Substitutions in a nanobody directed at a Legionellaceae thioesterase

The target is a thioesterase from Legionellaceae: MNLISDHQHNIRVYAEDVDYMGIVYHANYLCYLERARTELLRQNNLILSEFEKSDILFAIHELTINYVFPARLDDQLTIKTEIKEFRACSFLFNQEISNQHKQLICRASVQVVCVGSNLKPKRLPNIMRNE

The starting nanobody, numbered sequentially like the target, is: QVQLQESGGGLVQPGGSLRLSCAASGDIVRIRIAGWYRQAPGHQRELVAVKGPGLATYYTESVKGRFTISRDNARKMVYLQMNSLKPEDTAVYYCNANILSATPGRAVLKWYWGQGTQVTVSS

Computed backbone of the complex, before any changes:
């Protein structure tokens, strides 16, 4: 099984995303990053709502964001997402956001664990395993 | 920086009630997922209840209908109301939460544990 391990997601910064100074709220970067990860999974036919029906959830074990340069109202952001490694029950994303001028906005590392509703780890679905 | 502190444990007779509280402190933006675990002597730590964003709350079978998890995000508090307590509920209870914290230039979302509070149910 060959998963596509990288994806580019493009968004525009809207007024709802920014504070009164026109700068994106730091917490909103989590939403941008989550959308990009979701689209990478969707590109591989990994649909979160379908997995939920089978009691398969992808929970964030740890996420770290390092902010480099602010994103502002009307910026066009490119979010590059890469799956760095797979483990039996987890996988790691590396993500970068840049603006229309190719300036790096932030970098993120996201460790995700496959769990059931009881939060116990589960092996990754067979479609994701390289066996 | 982020710390969780439980309170509200103690000695209670069978059939009694206790309310556990868990206070989160530090540079907290929000509590995303909150839960309670317990550990009796000689046993592994077990999940009791967990509540995530906006949806169904999980309870382990032995506490359904007796325990209720709740939280107050504005006050950064997590609660466990324990009713109809039984001797088998005797354990150290731990708060466990997935917390987004932030400092200038950096944000981190990860799991934190409290230090535990003893609950003893005996006649």
């Amino acid at each position: 099984m060959n998963l596509i391990s990288d994806h580019q997601h493009n968004i525009r910064v809207y007024a709802e995303d920014v504070d009164y100074m026109g700068i994106v709220y730091h917490a909103n970067y989590l939403c941008y990053l989550e959308r990009a990860r979701t689209e990478l999974l969707r590109q591989n036919n990994l649909i979160l709502s379908e997995f939920e029906k089978s009691d398969i959830l992808f929970a964030i074990h740890e996420l770290t964001i390092n902010y480099v340069f602010p994103a502002r109202l009307d910026d066009q952001l490119t979010i590059k997402t890469e799956i760095k490694e797979f483990r039996a029950c987890s996988f790691l994303f590396n993500q970068e956001i840049s603006n229309q001028h190719k300036q790096l906005i932030c970098r993120a590392s996201v460790q995700v664990v496959c769990v059931g509703s009881n939060l116990k780890p589960k092996r990754l679905p067979n479609i994701m395993r390289n066996e | 920086q982020v710390q969780l502190q439980e309170s509200g444990g103690g000695l209670v007779q069978p059939g009694g009630s206790l309310r556990l509280s868990c206070a989160a402190s530090g540079d907290i933006v929000r509590i995303r997922i909150a839960g309670w675990y317990r550990q009796a002597p000689g046993h592994q730590r077990e999940l009791v209840a967990v509540k995530g964003p906006g949806l169904a709350t999980y309870y382990t079978e032995s506490v359904k209908g007796r325990f209720t998890i709740s939280r107050d995000n504005a006050r950064k508090m997590v609660y466990l109301q324990m009713n109809s307590l039984k001797p088998e509920d005797t354990a150290v209870y731990y708060c466990n939460a997935n917390i987004l914290s932030a400092t200038p230039g950096r944000a981190v979302l990860k799991w934190y544990w409290g230090q535990g509070t003893q609950v003893t149910v005996s006649s």

All structures and effects were computed rather than measured, with each effect obtained by comparing how a prediction model scored the interfaces.

1. K110F replaced a CDR3 lysine of the binder that lay against Glu62 of the target. The substitution was predicted to be strongly deleterious. The mutant could not be placed reliably on the target, possibly because an uncharged aromatic ring is a poor neighbor for an acidic side chain.

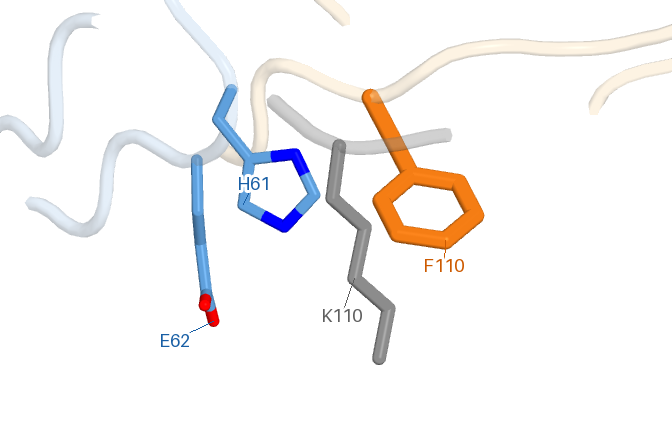
K110F beside target His61 and Glu62, with the old side chain in gray, the new one in orange and target residues in blue. Throughout, dashed lines are the polar contacts of just the one model drawn; the discussion ignores those that don't recur across predictions.

2. W111L shrank the next binder residue, a tryptophan resting on target His61. This mutant was far inferior to the parent sequence by the score. Its binding position became uncertain, suggesting that leucine could not replace the broad, flat indole surface.

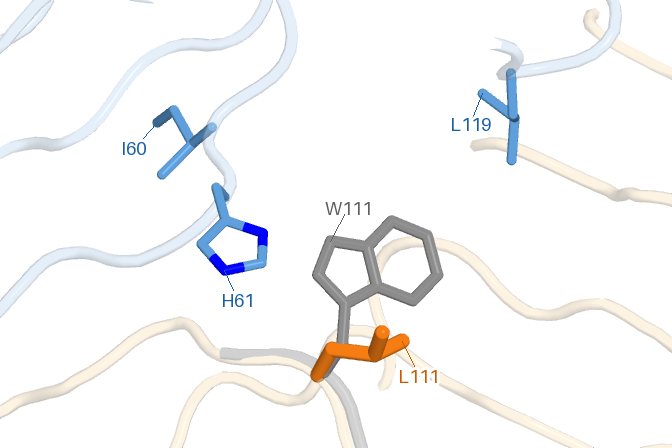
W111L laid onto the parent's pose, with target Ile60, His61 and Leu119.

3. V108Q altered a CDR3 valine that only grazed target Leu63 and Thr64. The mutant was predicted to bind much worse, and no dependable binding arrangement emerged. Such light contacts do not explain the loss, although valine favors an extended backbone and may have helped shape the loop.

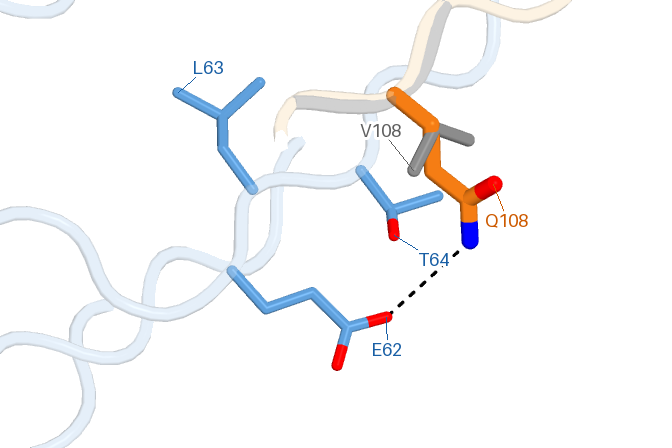
V108Q with target Glu62, Leu63 and Thr64.

4. R106Q removed the charge from a CDR3 arginine that was hydrogen-bonded to target Asn66. The effect was predicted to be neutral. Glutamine preserved that bond and also leaned on target Thr64, so an amide apparently served this polar site as well as arginine.

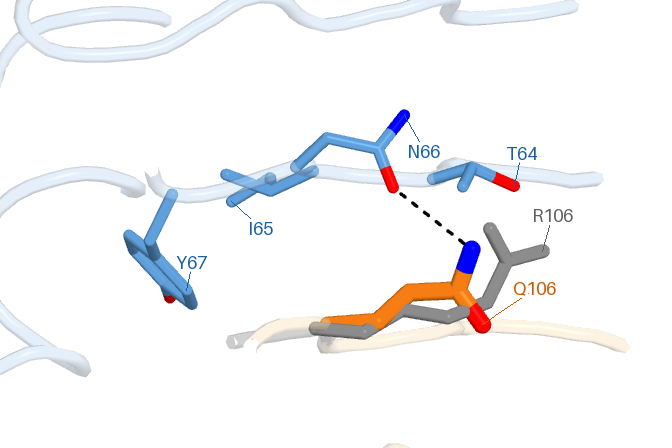
R106Q with target Thr64, Ile65, Asn66 and Tyr67.

5. R106K exchanged the same arginine, the partner of target Asn66, for a slimmer basic residue. The substitution was expected to enhance affinity, and the mutant became the parent sequence. Lysine lay against target Thr64 and lost the Asn66 bond, which therefore seemed dispensable. Since glutamine had also reached Thr64, the contacts leave the gain unexplained.

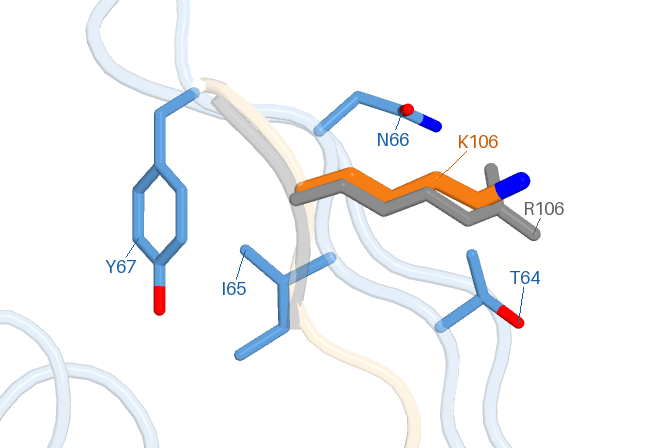
R106K with target Thr64, Ile65, Asn66 and Tyr67.

6. G105T added a side chain to a CDR3 glycine whose backbone was hydrogen-bonded to that of target Tyr67. By the score, the mutant was inferior. The bond survived, so the cost may have come from threonine's branching at the beta carbon, which restricts backbone shape.

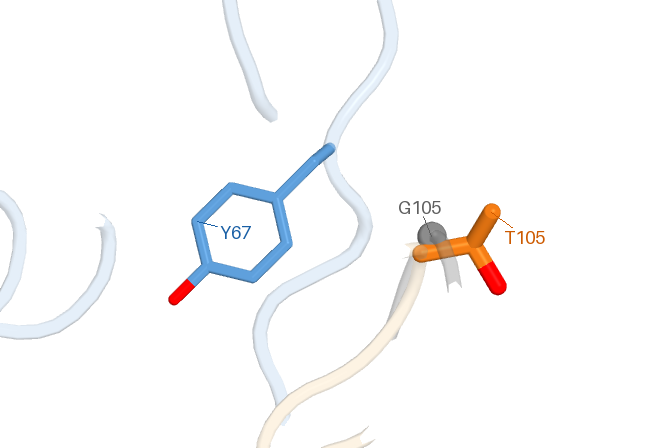
G105T with target Tyr67.

7. K110R put arginine in place of the binder lysine lying against target Glu62. This was predicted to be deleterious, even though arginine formed a salt bridge with Glu62. An exposed ion pair may gain little over the interactions with water that it replaces, but the contacts do not account for an actual loss.

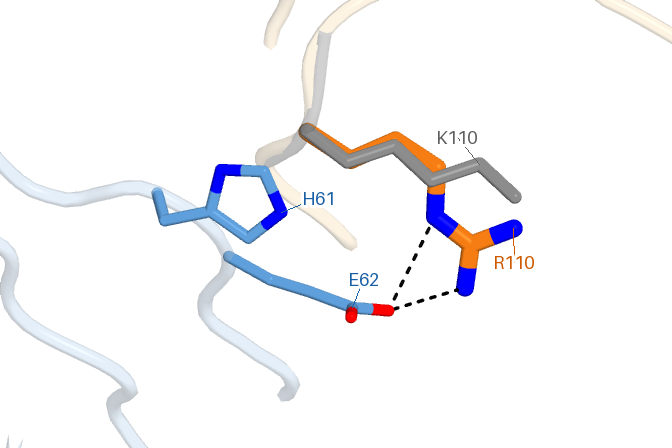
K110R with target His61 and Glu62.

8. L100V shortened a CDR3 leucine in contact with Leu30, on a target helix. The mutant was predicted to bind about as well as the parent sequence. Valine still reached Leu30, and binder Trp111 gained a hydrogen bond to the target's Ile60 backbone. Either aliphatic side chain seemed adequate here.

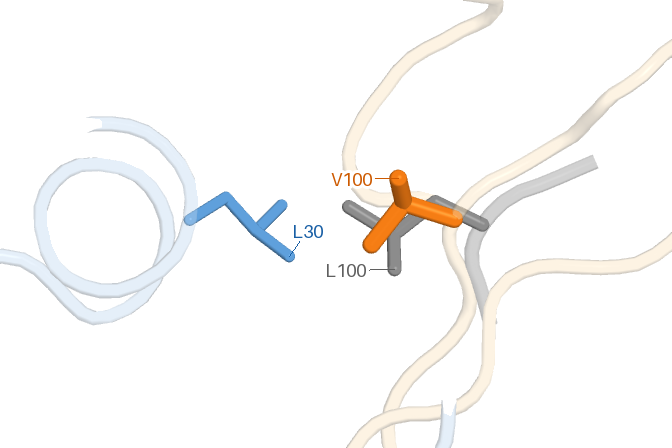
L100V with target Leu30.

9. G52W placed a large ring at a CDR2 glycine that had no persistent contact with the target. The substitution was predicted to be beneficial and was carried forward with R106K. Trp52 settled against target Leu57, Ala59, Val115, Ser117 and Leu119 and hydrogen-bonded to the Ser117 backbone, while binder Trp111 gained contact with Leu119. The indole probably helped by covering a largely hydrophobic patch while supplying a hydrogen-bond donor at its edge.

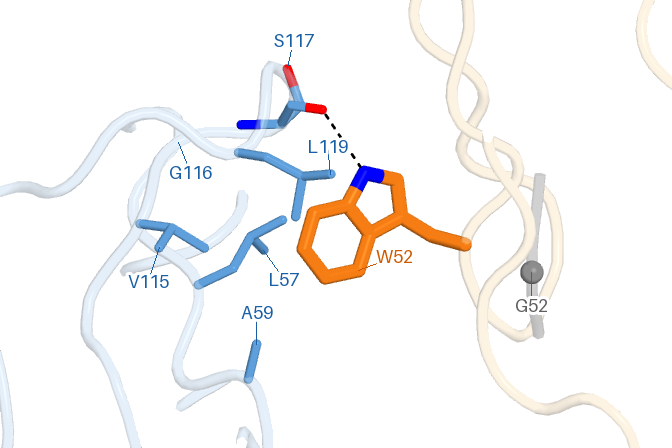
G52W with target Leu57, Ala59, Val115, Gly116, Ser117 and Leu119.

10. Y58F removed the hydroxyl from a CDR2 tyrosine lying along target Ser117 and Asn118. Affinity was expected to stay about the same. Phenylalanine kept both contacts, implying that the hydroxyl contributed little.

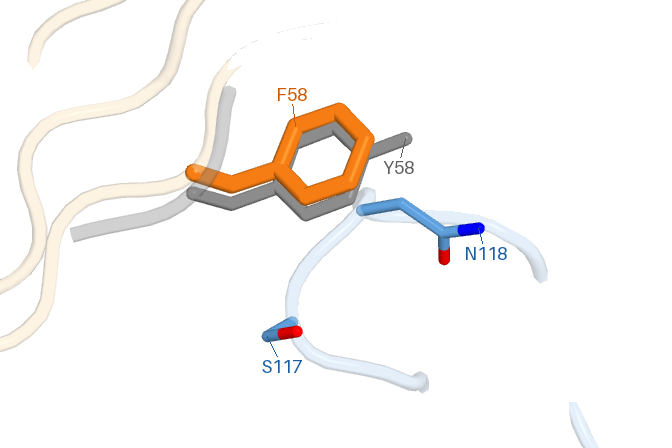
Y58F with target Ser117 and Asn118.

11. G105F introduced an aromatic side chain at the binder glycine paired with the backbone of target Tyr67. The score did not separate this mutant from the parent sequence. The backbone bond remained, and binder Ala107 gained contact with target Ile65. Bulk alone therefore seemed an unlikely cause of threonine's penalty, although the two mutants had different parents.

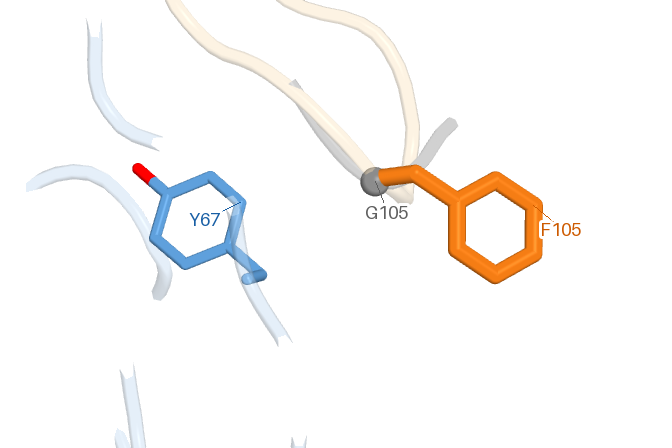
G105F with target Tyr67.

12. L109I changed a CDR3 leucine that touched target Ile60 and Leu63 and shared a backbone hydrogen bond with Leu63. The mutant was predicted to bind better and became the parent sequence, retaining G52W + R106K. Isoleucine kept all these interactions, and binder Asn98 gained a hydrogen bond to the target's Ile60 backbone. Isoleucine's preference for extended conformations may have steadied the loop along the target strand.

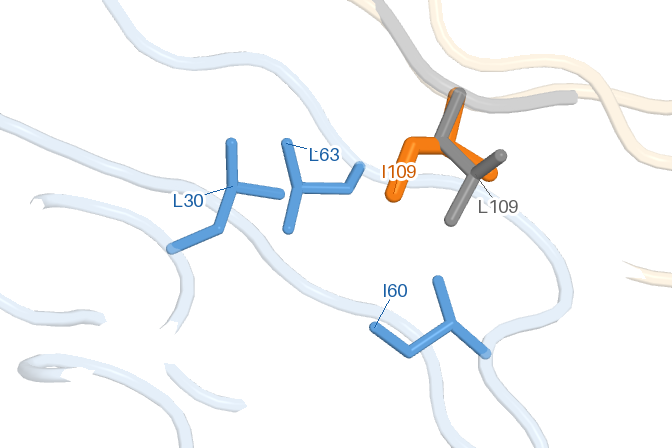
L109I with target Leu30, Ile60 and Leu63.

13. K106Q replaced the binder lysine, which by now only brushed the target from Thr64 to Tyr67. The substitution was predicted to be neutral. Glutamine again met Thr64 and hydrogen-bonded to Asn66. Lysine's earlier advantage thus appeared to depend on the surrounding sequence, and it was retained without being clearly preferable.

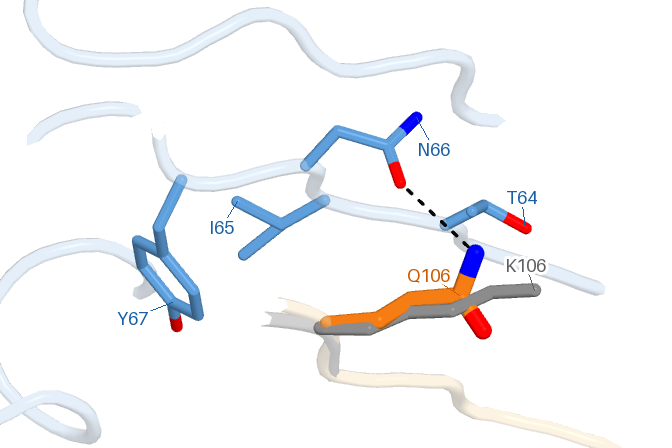
K106Q with target Thr64, Ile65, Asn66 and Tyr67.

14. K110R was applied to the current parent sequence, in which the binder lysine made only glancing contact with target His61 and Glu62. This time the mutant was comparable by the score. The salt bridge with Glu62 formed again, but in neither background did it bring a predicted benefit.

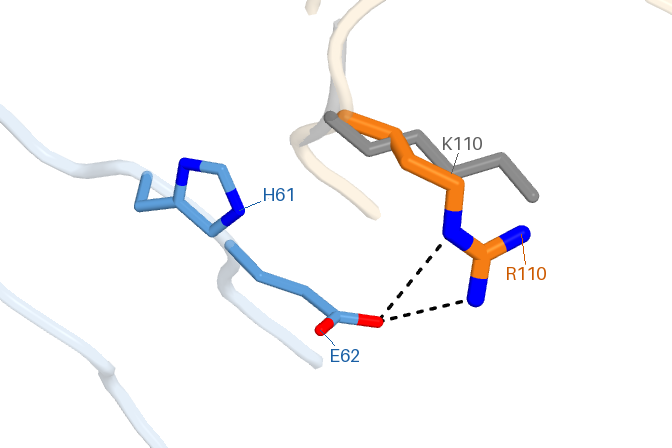
K110R with target His61 and Glu62.

15. V29I lengthened a CDR1 valine that had no lasting contact with the target. No appreciable change in affinity was predicted. Isoleucine likewise stayed clear of the target, so its extra carbon presumably had nothing to contribute to the interface.

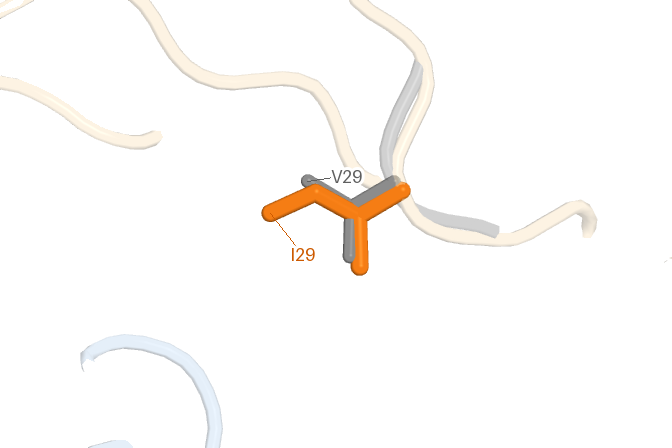
V29I, with no target residue close enough to be drawn.

16. Y58N substituted a small amide for the binder tyrosine beside target Ser117 and Asn118. The predicted effect was neutral. Asparagine touched both residues and added a hydrogen bond to Ser117, suggesting that this polar target loop did not require an aromatic partner.

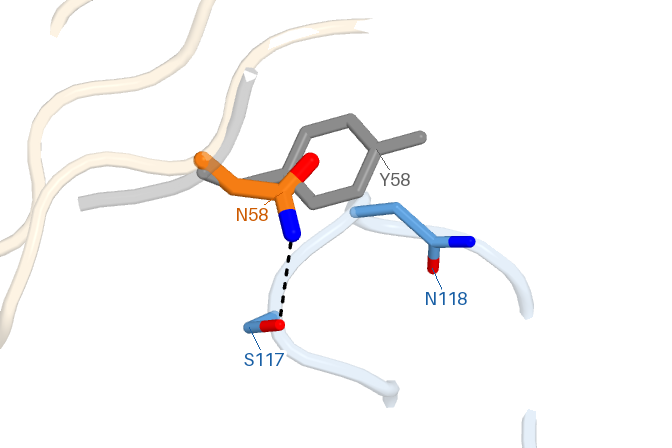
Y58N with target Ser117 and Asn118.

17. W111A stripped the ring from the binder tryptophan, which now rested on both His61 and Leu119 of the target. The substitution was expected to reduce affinity. Alanine maintained no contact with the target. Together with the leucine mutant, this pointed to a need for a large, probably aromatic, side chain.

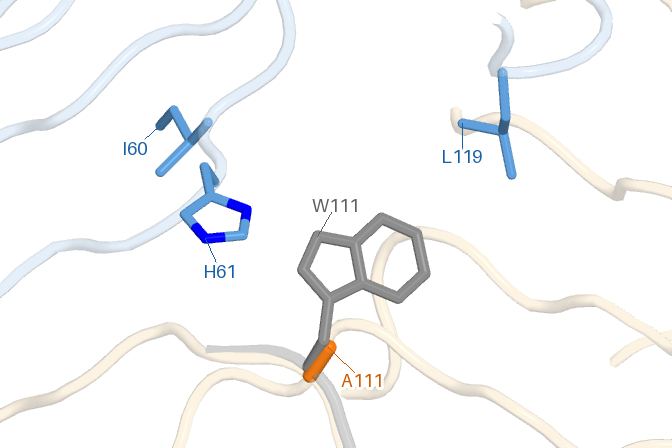
W111A with target Ile60, His61 and Leu119.

18. Y58S reduced the binder tyrosine next to target Ser117 and Asn118 to a serine. The mutant and the parent sequence were roughly equal by the score. Serine kept only the Ser117 contact, so this position's contact with Asn118 appeared to matter little.

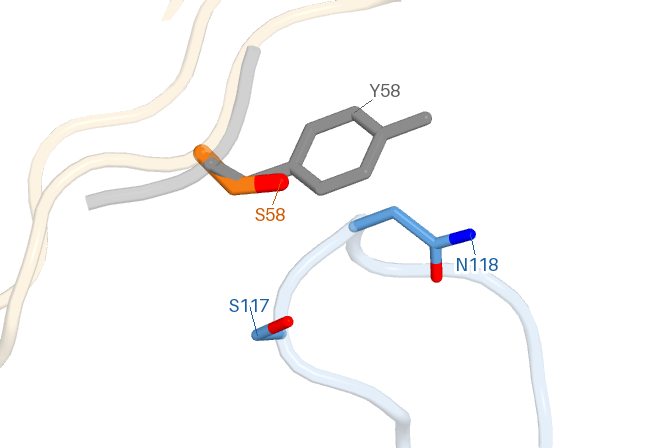
Y58S with target Ser117 and Asn118.

The best design overall was G52W + R106K + L109I, which had a confidently modelled interface and was predicted to bind far better than the starting nanobody: QVQLQESGGGLVQPGGSLRLSCAASGDIVRIRIAGWYRQAPGHQRELVAVKWPGLATYYTESVKGRFTISRDNARKMVYLQMNSLKPEDTAVYYCNANILSATPGKAVIKWYWGQGTQVTVSS

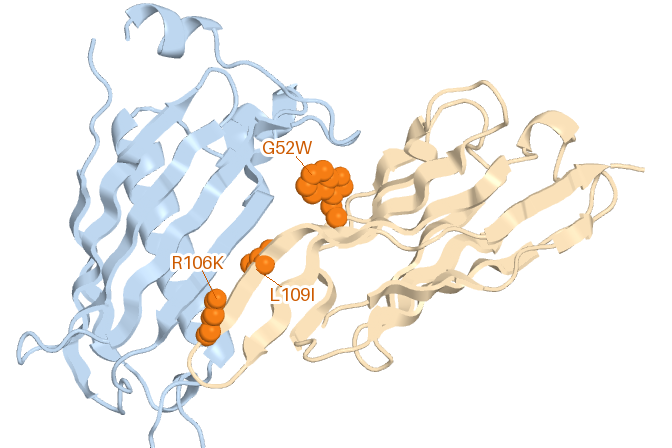
The final complex, with the target in pale blue, the binder in pale orange and the side chains that differ from the start as orange spheres.

The predictions favored a binder whose CDR3 runs along the target strand, with binder Gly105, Ala107 and Ile109 making backbone hydrogen bonds to target Tyr67, Ile65 and Leu63, respectively. Large hydrophobic side chains were favored at three binder positions: tryptophan at 52 for the patch formed by target Leu57, Ala59, Val115 and Leu119, isoleucine at 109 against target Ile60 and Leu63, and tryptophan at 111 against target His61 and Leu119. Binder Leu47 and Val50 added contacts with target Asn118 and Leu119, though neither was varied.

Elsewhere the predictions allowed more freedom. Binder position 100 accepted leucine or valine against target Leu30, position 106 took lysine or glutamine in the final background, and position 58 tolerated both aromatic and small polar residues. They argued against shrinking binder Trp111, replacing Val108 with glutamine, putting threonine at 105 or exchanging Lys110 for phenylalanine. New side-chain bonds from binder positions 58, 106 and 110 brought no predicted gain, whereas covering the target's hydrophobic patch did.